Researcher: The target is the ferrous iron transporter FeoA-like domain-containing protein from Erysipelotrichaceae: MPLIFVKPLENCVITKIRGQDKDLKHLRSLGLIERTPVRVLQSCRRNMIIEIRSSRLALDSRLAKRIEVELTD

The starting antibody Fv, numbered sequentially along each chain, is: VH: EVQLVQSGAEVKKPGSSVKVSCKASGYTFTDDYIHWVRQAPGQGLEWIGEIDTSNGDTNYNQKFKDRATLTVDKSTSTAYMELSSLRSEDTAVYYCARVDDDDYYNFGLDIWGQGTLVTVSS VL: DIQMTQSPSSVSASVGDRVTITCKASQGIRNALAWYQQKPGKSPKLLIYAGGNLASGVPSRFSDSGSGTDFTLTISSLQPEDFATYFCQQYYRSEYTFGGGTKVEIK

Here is the predicted structure of the unmutated complex.
């Protein structure tokens, strides 16, 4: 499912990233690649705050629509 | 105004191919996906596939993967759906559609083409 | 792939009636569901997306409920212009499948 549908405080893992090569390079530079564990901390209308590898980052919701994930327990 | 305008109706013989065009206007064509959906007479909607207009990546309904080919021409902002080895069961209205990206939660197909009737008969 | 099952296949109702249509997913899809209205000879029209968000210009008599696997579209007071076939679609993951449709007819 798209990352944008993950609720706050849920854990997931990235399964696929869709979109243009420059968006993929940008996301990769942030450490967002396939198999990366992600925890959503907060969702706002235009942004979400996520945690990866104990770091927090703000992600534009346009980019979050392009990240496919699976929920983890 | 965001619009998708499709090519006109076609009559085809069994075993031939058809290529339906879908011209986009009123938005940046390379920002999202174009979906293709068909509807046989008196039947429901059937998802054929989608194409990423930025890089040409496709995803197909398993039923169509061997016969359908989705392509784009960025220079004309036009998406194409080609269906080969046509059968009478392929008689349907074929739609292109995209997500209206004004609402980032909206994954619904809000912008639809007018539909293209493809009739397959001998 | 995720199978979408709509019921009933058709319903006959009078103007002013409350109409409910159900859609069941073969597995959990959270709220990643859209509802469409289609009138004869027309393209489908998006009604509702992402759990209760009405598309632009859709009257407030349309609402939905549910999450996970069981979903309901409700028309609180059926109007003459609501004669149509209604479809659900999941967009939780490809192959973004549609339900079989429910035809709403006036008695």
């Amino acid at each position: 499912m798209p990352l944008i549908f993950v609720k706050p405080l849920e854990n997931c893992v990235i399964t696929k990233i869709r979109g243009q090569d420059k968006d993929l390079k940008h996301l990769r530079s942030l450490g967002l690649i396939e198999r990366t564990p992600v925890r959503v901390l907060q969702s706002c209308r235009r942004n979400m705050i996520i945690e990866i590898r104990s770091s927090r980052l703000a992600l534009d919701s346009r980019l979050a629509k392009r990240i496919e994930v699976e929920l983890t327990d | 105004e965001v619009q998708l305008v499709q090519s006109g109706a076609e009559v085809k013989k069994p075993g031939s191919s058809v290529k339906v065009s879908c011209k986009a206007s009123g938005y940046t064509f390379t920002d999202d996906y174009i979906h293709w959906v068909r509807q046989a007479p008196g039947q429901g909607l059937e998802w054929i596939g989608e194409i990423d207009t930025s890089n040409g990546d496709t995803n197909y309904n398993q039923k169509f993967k061997d016969r359908a080919t989705l392509t784009v021409d960025k220079s004309t902002s036009t998406a194409y759906m080609e269906l080969s080895s046509l059968r009478s069961e392929d008689t349907a209205v074929y739609y292109c559609a995209r997500v209206d990206d004004d609402d980032y939660y909206n994954f619904g197909l809000d912008i639809w083409g007018q539909g293209t009737l493809v009739t397959v008969s001998s | 792939d995720i199978q979408m099952t709509q019921s009933p296949s058709s319903v006959s109702a009078s103007v002013g009636d409350r109409v409910t249509i159900t859609c069941k997913a073969s597995q959990g899809i959270r709220n990643a569901l859209a509802w469409y209205q289609q009138k004869p000879g027309k393209s489908p029209k998006l009604l509702i997306y992402a759990g209760g968000n009405l598309a632009s210009g859709v009257p407030s008599r349309f609402s939905d409920s549910g999450s996970g696997t069981d979903f309901t579209l409700t028309i609180s007071s059926l109007q003459p212009e609501d004669f149509a076939t209604y479809f659900c679609q999941q967009y939780y993951r490809s192959e973004y499948t549609f339900g079989g449709g429910t035809k709403v007819e006036i008695k």

Modeller: Every structure and change in binding here is a prediction, with no measurement behind it.

Researcher: What comes of heavy-chain Phe107 to Trp with light-chain Tyr91 to Leu? Phe107 rests against target Pro2, Ile4, Phe5 and Lys65, and Tyr91 also meets Phe5.

Modeller: Binding is expected to stay much the same, so the starting design remains the reference. Trp107 gives up target Phe5, while Leu91 keeps it. Heavy-chain Tyr104 gains contacts, including hydrogen bonds to the backbone of target Ile4 and Arg45, which may compensate.

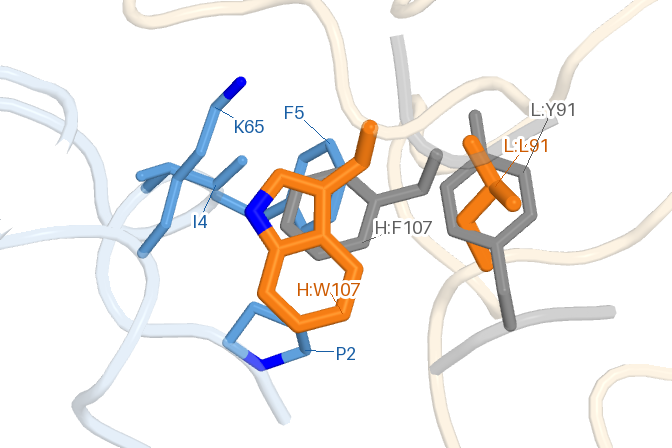
Heavy-chain Phe107 to Trp and light-chain Tyr91 to Leu, with old side chains gray, new ones orange, and target Pro2, Ile4, Phe5 and Lys65 blue. Each close-up shows one of several predicted models, with close polar atoms joined by dashes; some don't hold up in repeat predictions, and the text doesn't count them.

Researcher: And heavy-chain Tyr104 to Met with light-chain Arg30 to Tyr? Tyr104 lies against target Ile4, Arg45 and Ser61. Arg30 touches target Met1 and salt-bridges Glu10, though near the positive Lys7.

Modeller: The pair is expected to hurt. Neither new side chain can be placed reliably, so losing the salt bridge is only a possible cause.

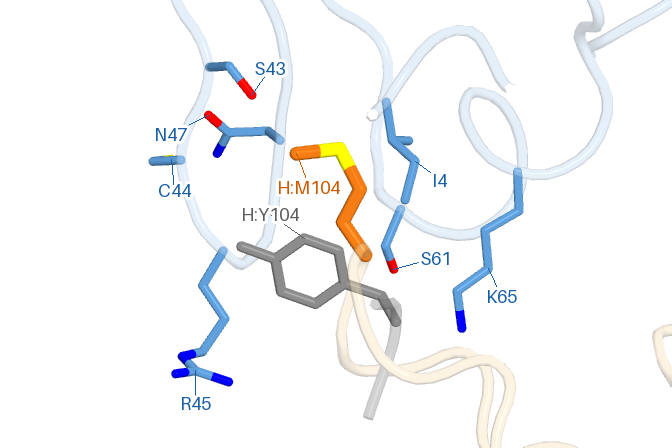
Heavy-chain Tyr104 to Met, near target Ile4, Arg45 and Ser61.

Researcher: What about heavy-chain Tyr104 to Gln, plus light-chain Tyr92 to Asp, replacing a ring that touches target Met1?

Modeller: That is expected to hurt badly. The resulting pose is uncertain, but a carboxylate would plausibly be a poor partner for nonpolar methionine.

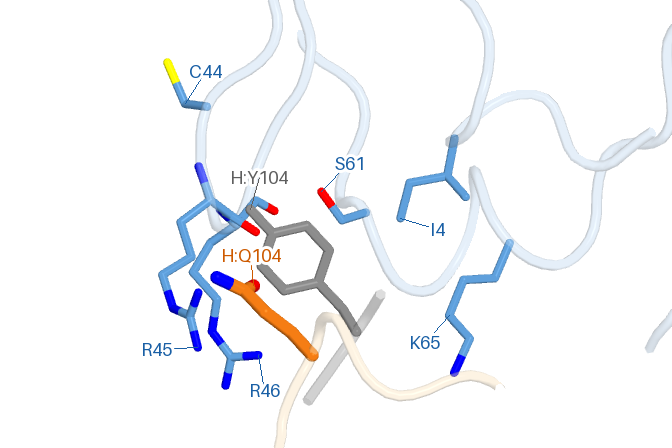
Heavy-chain Tyr104 to Gln, overlaid on the reference pose, near target Ile4, Arg45 and Ser61.

Researcher: Next come heavy-chain Tyr104 to Arg and Tyr105 to Phe, with light-chain Asn31 to Ile and Tyr96 to Asn. Tyr105 contacts target Ile4, Asn31 grazes target Phe5, and Tyr96 hydrogen-bonds to target Arg18.

Modeller: No real change is expected. Ile31 settles against target Phe5, but Arg104 retains only target Ser61, Phe105 makes little contact, and Asn96 lets go of the target. Gains and losses may cancel.

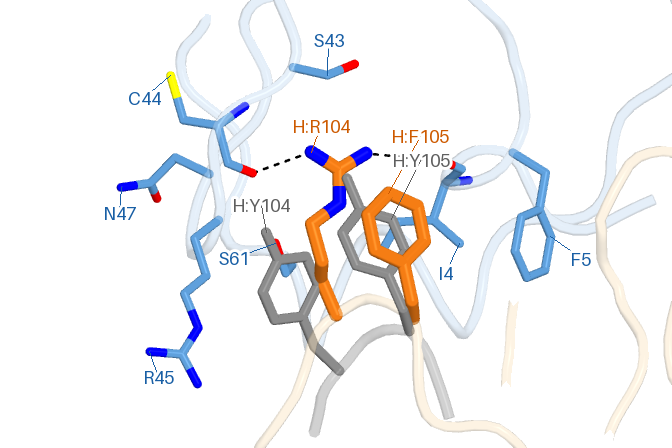
Heavy-chain Tyr104 to Arg and Tyr105 to Phe, with target Ile4, Phe5 and Ser61.

Researcher: How about light-chain Arg30 to Val and Tyr91 to Met, changing partners of target Glu10 and Phe5?

Modeller: They are expected to hurt. There is no dependable pose to explain why, though valine cannot supply the salt bridge to target Glu10.

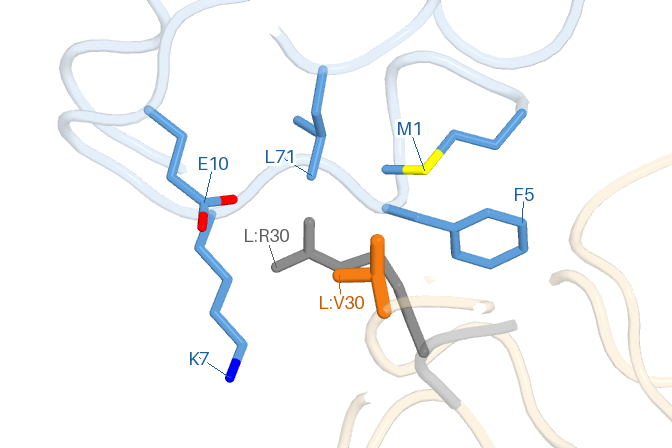
Light-chain Arg30 to Val, beside target Met1, Lys7 and Glu10.

Researcher: And heavy-chain Tyr104 to Pro alone, taking the ring away from target Ile4, Arg45 and Ser61?

Modeller: This edit is expected to help, and it enters the reference. Pro104 sits against target Ser61 and Arg62, while heavy-chain Tyr105 now reaches target Arg45. Proline restricts the backbone, perhaps holding the loop in a shape that positions its neighbour well.

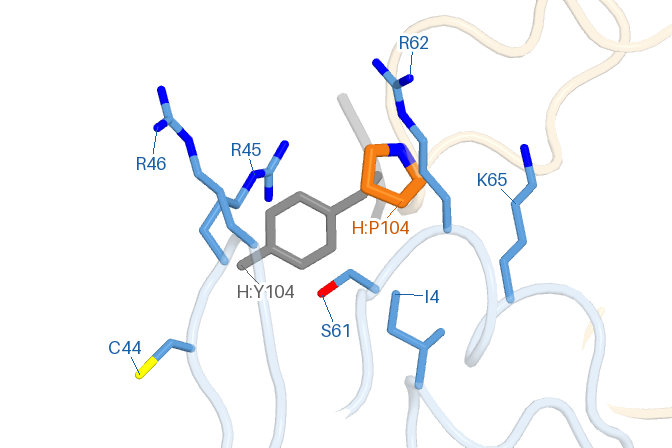
Heavy-chain Tyr104 to Pro, with target Arg45, Ser61 and Arg62.

Researcher: Now take heavy-chain Asp102 to Ser and Tyr105 to Ala, with light-chain Tyr92 to Arg and Tyr96 to Phe. Tyr105 touches target Ile4 and Arg45 and hydrogen-bonds to the Cys44 backbone. Tyr92 covers target Met1, Asp102 skims target Arg62, and Tyr96 skims target Arg18 and Glu68.

Modeller: Together they are expected to hurt greatly. The new contacts are unresolved. Removing the well-connected Tyr105 ring is a likely contributor, but this round cannot isolate it.

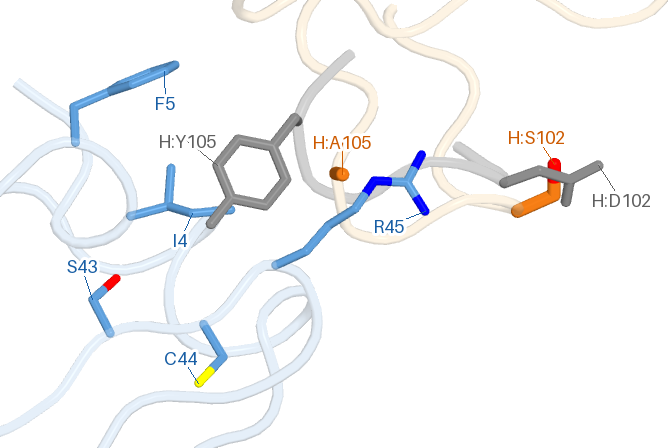
Heavy-chain Tyr105 to Ala and Asp102 to Ser, with target Ile4, Cys44 and Arg45.

Researcher: What of heavy-chain Asp31 to Glu, Asn55 to Ser and Tyr105 to Asp, with light-chain Ala32 to Leu? Asp31 hydrogen-bonds to target Gln20, Asn55 brushes target Gly19, and Ala32 meets target Phe5.

Modeller: This set is expected to hurt. Leu32 keeps target Phe5, but Glu31 loses the hydrogen bond, Asp105 loses the tyrosine's contacts, and heavy-chain Asp103 no longer salt-bridges target Arg45. Aspartate is probably too small and polar to replace the ring.

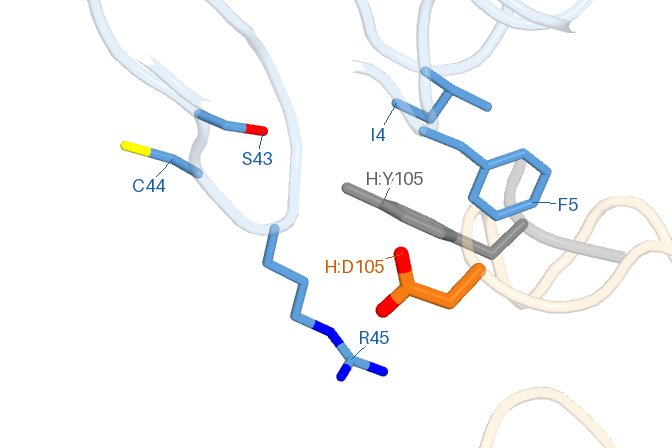
Heavy-chain Tyr105 to Asp, near target Ile4, Phe5 and Arg45.

Researcher: Consider heavy-chain Asp52 to Asn and Asn106 to Leu, with light-chain Ala32 to Ile and Tyr91 to Phe. Asp52 hardly reaches target Gly19, the Asn106 backbone hydrogen-bonds to target Lys65, and both light-chain residues touch target Phe5.

Modeller: All four join the reference, since together they are expected to help. Asn52 hydrogen-bonds to the target Gly19 backbone, Leu106 keeps its backbone bond, Ile32 stays on target Phe5, and Phe91 only grazes target Pro2. Heavy-chain Asn59 and Asp103 gain hydrogen bonds to target Lys16 and Lys65, respectively. The added bonds and a larger nonpolar side chain on Phe5 may both contribute.

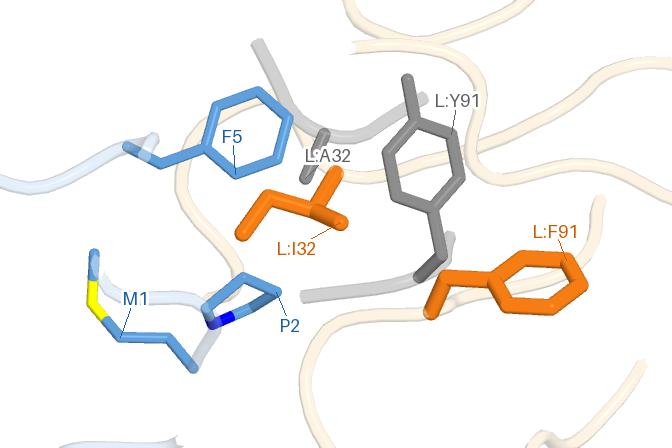
Light-chain Ala32 to Ile and Tyr91 to Phe, beside target Met1, Pro2 and Phe5.

Researcher: What follows from heavy-chain Tyr33 to Pro, Ser54 to Ala and Asp103 to Thr, with light-chain Tyr92 to His? In order, these touch target Arg18, Gln20, Lys65 and Met1.

Modeller: The combination is expected to hurt. Thr103 and His92 keep their partners, and His92 adds a backbone hydrogen bond. However, Pro33 and Ala54 disengage and heavy-chain Asn52 loses its bond, suggesting a looser hold on the target loop from Arg18 to Gln20.

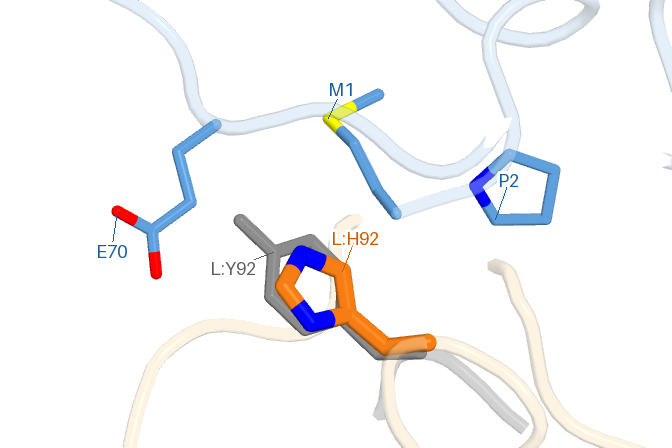
Light-chain Tyr92 to His, near target Met1, Pro2 and Glu70.

Researcher: And heavy-chain Glu50 to Gln and Asn59 to Trp? Glu50 salt-bridges target Arg18, and Asn59 hydrogen-bonds to target Lys16.

Modeller: They are expected to make little difference. Gln50 scarcely reaches target Arg18, but Trp59 leans on target Lys16, which also gains a hydrogen bond from light-chain Ser94. That may offset the lost salt bridge.

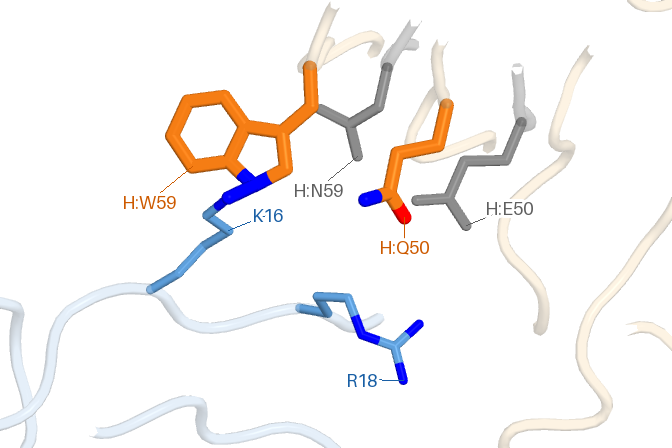
Heavy-chain Asn59 to Trp and Glu50 to Gln, with target Lys16 and Arg18.

Researcher: Light-chain Arg93 forms a salt bridge with target Glu70. What does Arg93 to Met do?

Modeller: It is expected neither to help nor to hurt. Met93 finds no lasting partner, so the bridge seems to contribute little, perhaps because water competes for both charges.

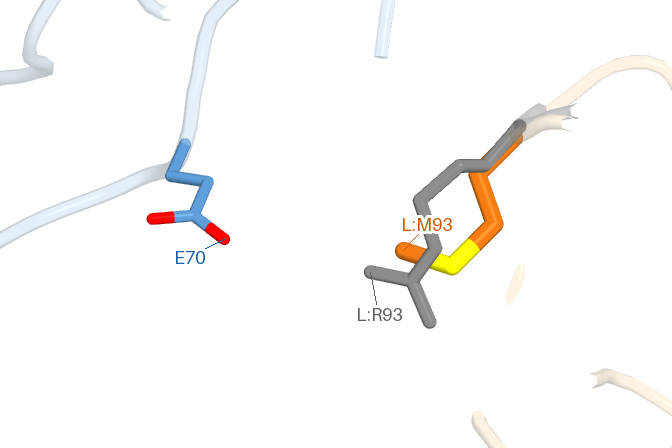
Light-chain Arg93 to Met, beside target Glu70.

Researcher: Next are heavy-chain Asn52 to Ser and Pro104 to Glu, with light-chain Ile32 to Ala and Tyr96 to Arg. Their present target partners are Gly19, Ser61, Phe5 and Arg18, respectively.

Modeller: These are expected to hurt. Glu104 gains a salt bridge to target Arg46, but Ser52 loses the hydrogen bond and Arg96 puts a positive charge beside target Arg18. Repulsion and a more flexible loop could outweigh the gains.

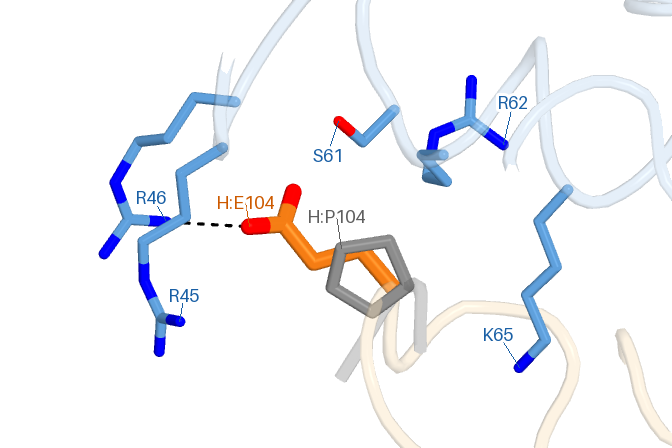
Heavy-chain Pro104 to Glu, near target Arg46, Ser61 and Arg62.

Researcher: How do heavy-chain Asp100 to Pro and Asp102 to Glu fare? The Asp100 backbone hydrogen-bonds to target Lys65, while Asp102 has no stable target partner.

Modeller: They are expected to help, giving a new reference. Pro100 keeps the backbone bond and Glu102 stays unengaged, so the contacts do not explain the gain. Loop stiffening is one possibility.

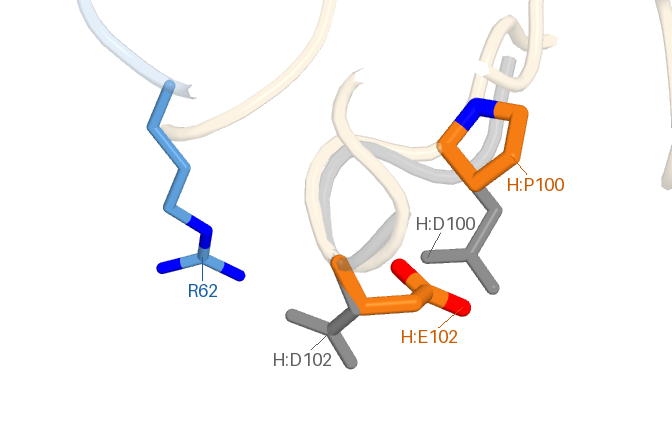
Heavy-chain Asp100 to Pro and Asp102 to Glu, with target Arg62.

Researcher: What about heavy-chain Asp57 to Tyr, Asp103 to Asn and Phe107 to Met, with light-chain Tyr92 to Arg? Asp57 brushes target Lys16, Asp103 bonds to target Arg45 and Lys65, Phe107 spans target Pro2, Ile4, Phe5 and Lys65, and Tyr92 holds target Met1.

Modeller: This round is expected to hurt severely. Tyr57 gains target Arg18 and Arg92 salt-bridges target Glu70, but Asn103 detaches and Met107 retains only target Phe5. Losing the Arg45 salt bridge and the broad aromatic packing probably costs more than the new contacts return.

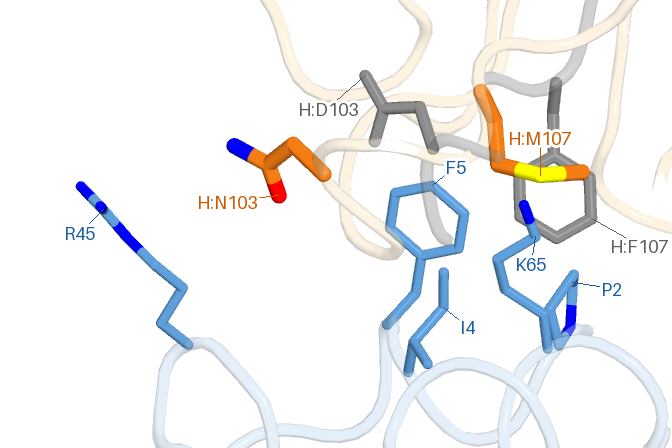
Heavy-chain Phe107 to Met and Asp103 to Asn, with target Phe5, Arg45 and Lys65.

Researcher: And heavy-chain Asn55 to Ser, Tyr105 to His and Phe107 to Tyr, with light-chain Tyr96 to Phe? Both heavy-chain rings contact target Ile4 and Phe5. Asn55 hydrogen-bonds to target Asp21, and Tyr96 to target Arg18 and Glu68.

Modeller: Conservative as they look, they are expected to hurt. Ser55 and Phe96 trade hydrogen bonds for simple packing, His105 loses target Phe5, and Tyr107 loses target Ile4 while bonding to Arg18. Bonds elsewhere come and go, but thinner coverage of the nonpolar patch may matter.

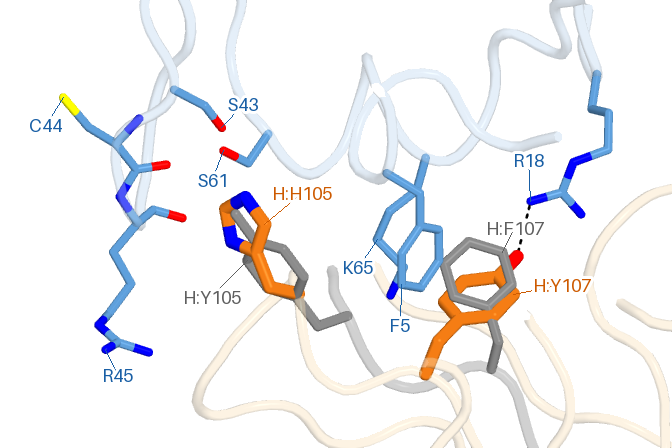
Heavy-chain Tyr105 to His and Phe107 to Tyr, near target Phe5, Arg18 and Arg45.

Researcher: What happens with heavy-chain Asn52 to Asp, Glu102 to Asp and Pro104 to Asp, plus light-chain Ile32 to Ala? Asn52 bonds to target Gly19, Glu102 is unengaged, Pro104 touches target Ser61, and Ile32 covers target Met1 and Phe5.

Modeller: They are expected to hurt a great deal. Asp52 keeps its bond and Asp102 remains free, but Asp104 merely grazes target Arg46 and Ala32 loses target Met1. Hydrogen bonds elsewhere to target Lys16 and Lys65 also go. Reduced packing and a less constrained loop are plausible causes.

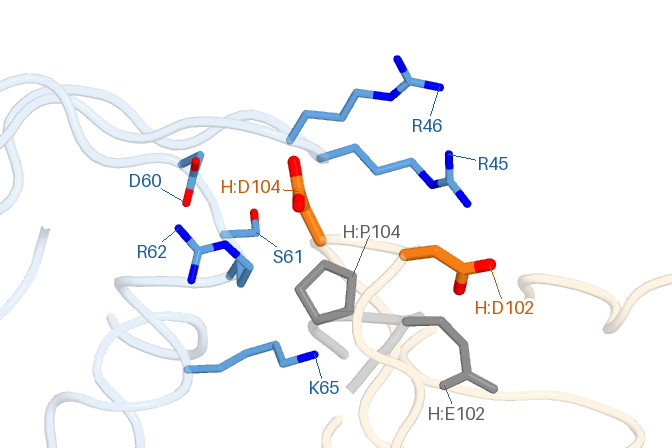
Heavy-chain Pro104 to Asp and Glu102 to Asp, with target Arg46, Ser61 and Arg62.

Researcher: Which design comes out best overall?

Modeller: It carries heavy-chain Asp52 to Asn, Asp100 to Pro, Asp102 to Glu, Tyr104 to Pro and Asn106 to Leu, with light-chain Ala32 to Ile and Tyr91 to Phe. Relative to the start, these are expected to help greatly, though the modelled interface is only moderately certain. Its sequence is: VH: EVQLVQSGAEVKKPGSSVKVSCKASGYTFTDDYIHWVRQAPGQGLEWIGEINTSNGDTNYNQKFKDRATLTVDKSTSTAYMELSSLRSEDTAVYYCARVPDEDPYLFGLDIWGQGTLVTVSS VL: DIQMTQSPSSVSASVGDRVTITCKASQGIRNILAWYQQKPGKSPKLLIYAGGNLASGVPSRFSDSGSGTDFTLTISSLQPEDFATYFCQQFYRSEYTFGGGTKVEIK

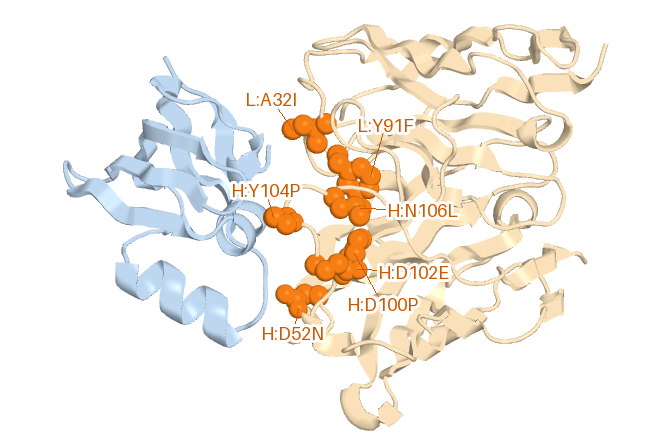
The whole final complex, with the target pale blue, the binder pale orange and side chains that differ from the start as orange spheres.

Researcher: So what does this target want from a binder?

Modeller: The predictions favor covering target Met1, Pro2, Ile4 and Phe5 with aromatic or nonpolar side chains: heavy-chain Tyr105 and Phe107, and light-chain Ile32 and Tyr92. They favor proline at heavy-chain 104, the only gain traced to a single edit, and possibly at 100.

Around that patch, they favor opposite charges, with heavy-chain Asp101 facing target Arg62 and Arg66, heavy-chain Asp103 facing target Arg45, and light-chain Arg30 facing target Glu10. The target's Arg18 to Gln20 loop suits packing from heavy-chain Tyr33 and Ser54, and hydrogen bonds from heavy-chain Asn52 and light-chain Tyr96.

They disfavor stripping the rings from the nonpolar patch, placing an acid at heavy-chain 104 or 105, or setting a positive charge beside target Arg18, although each of these cautions rests on edits made in combination.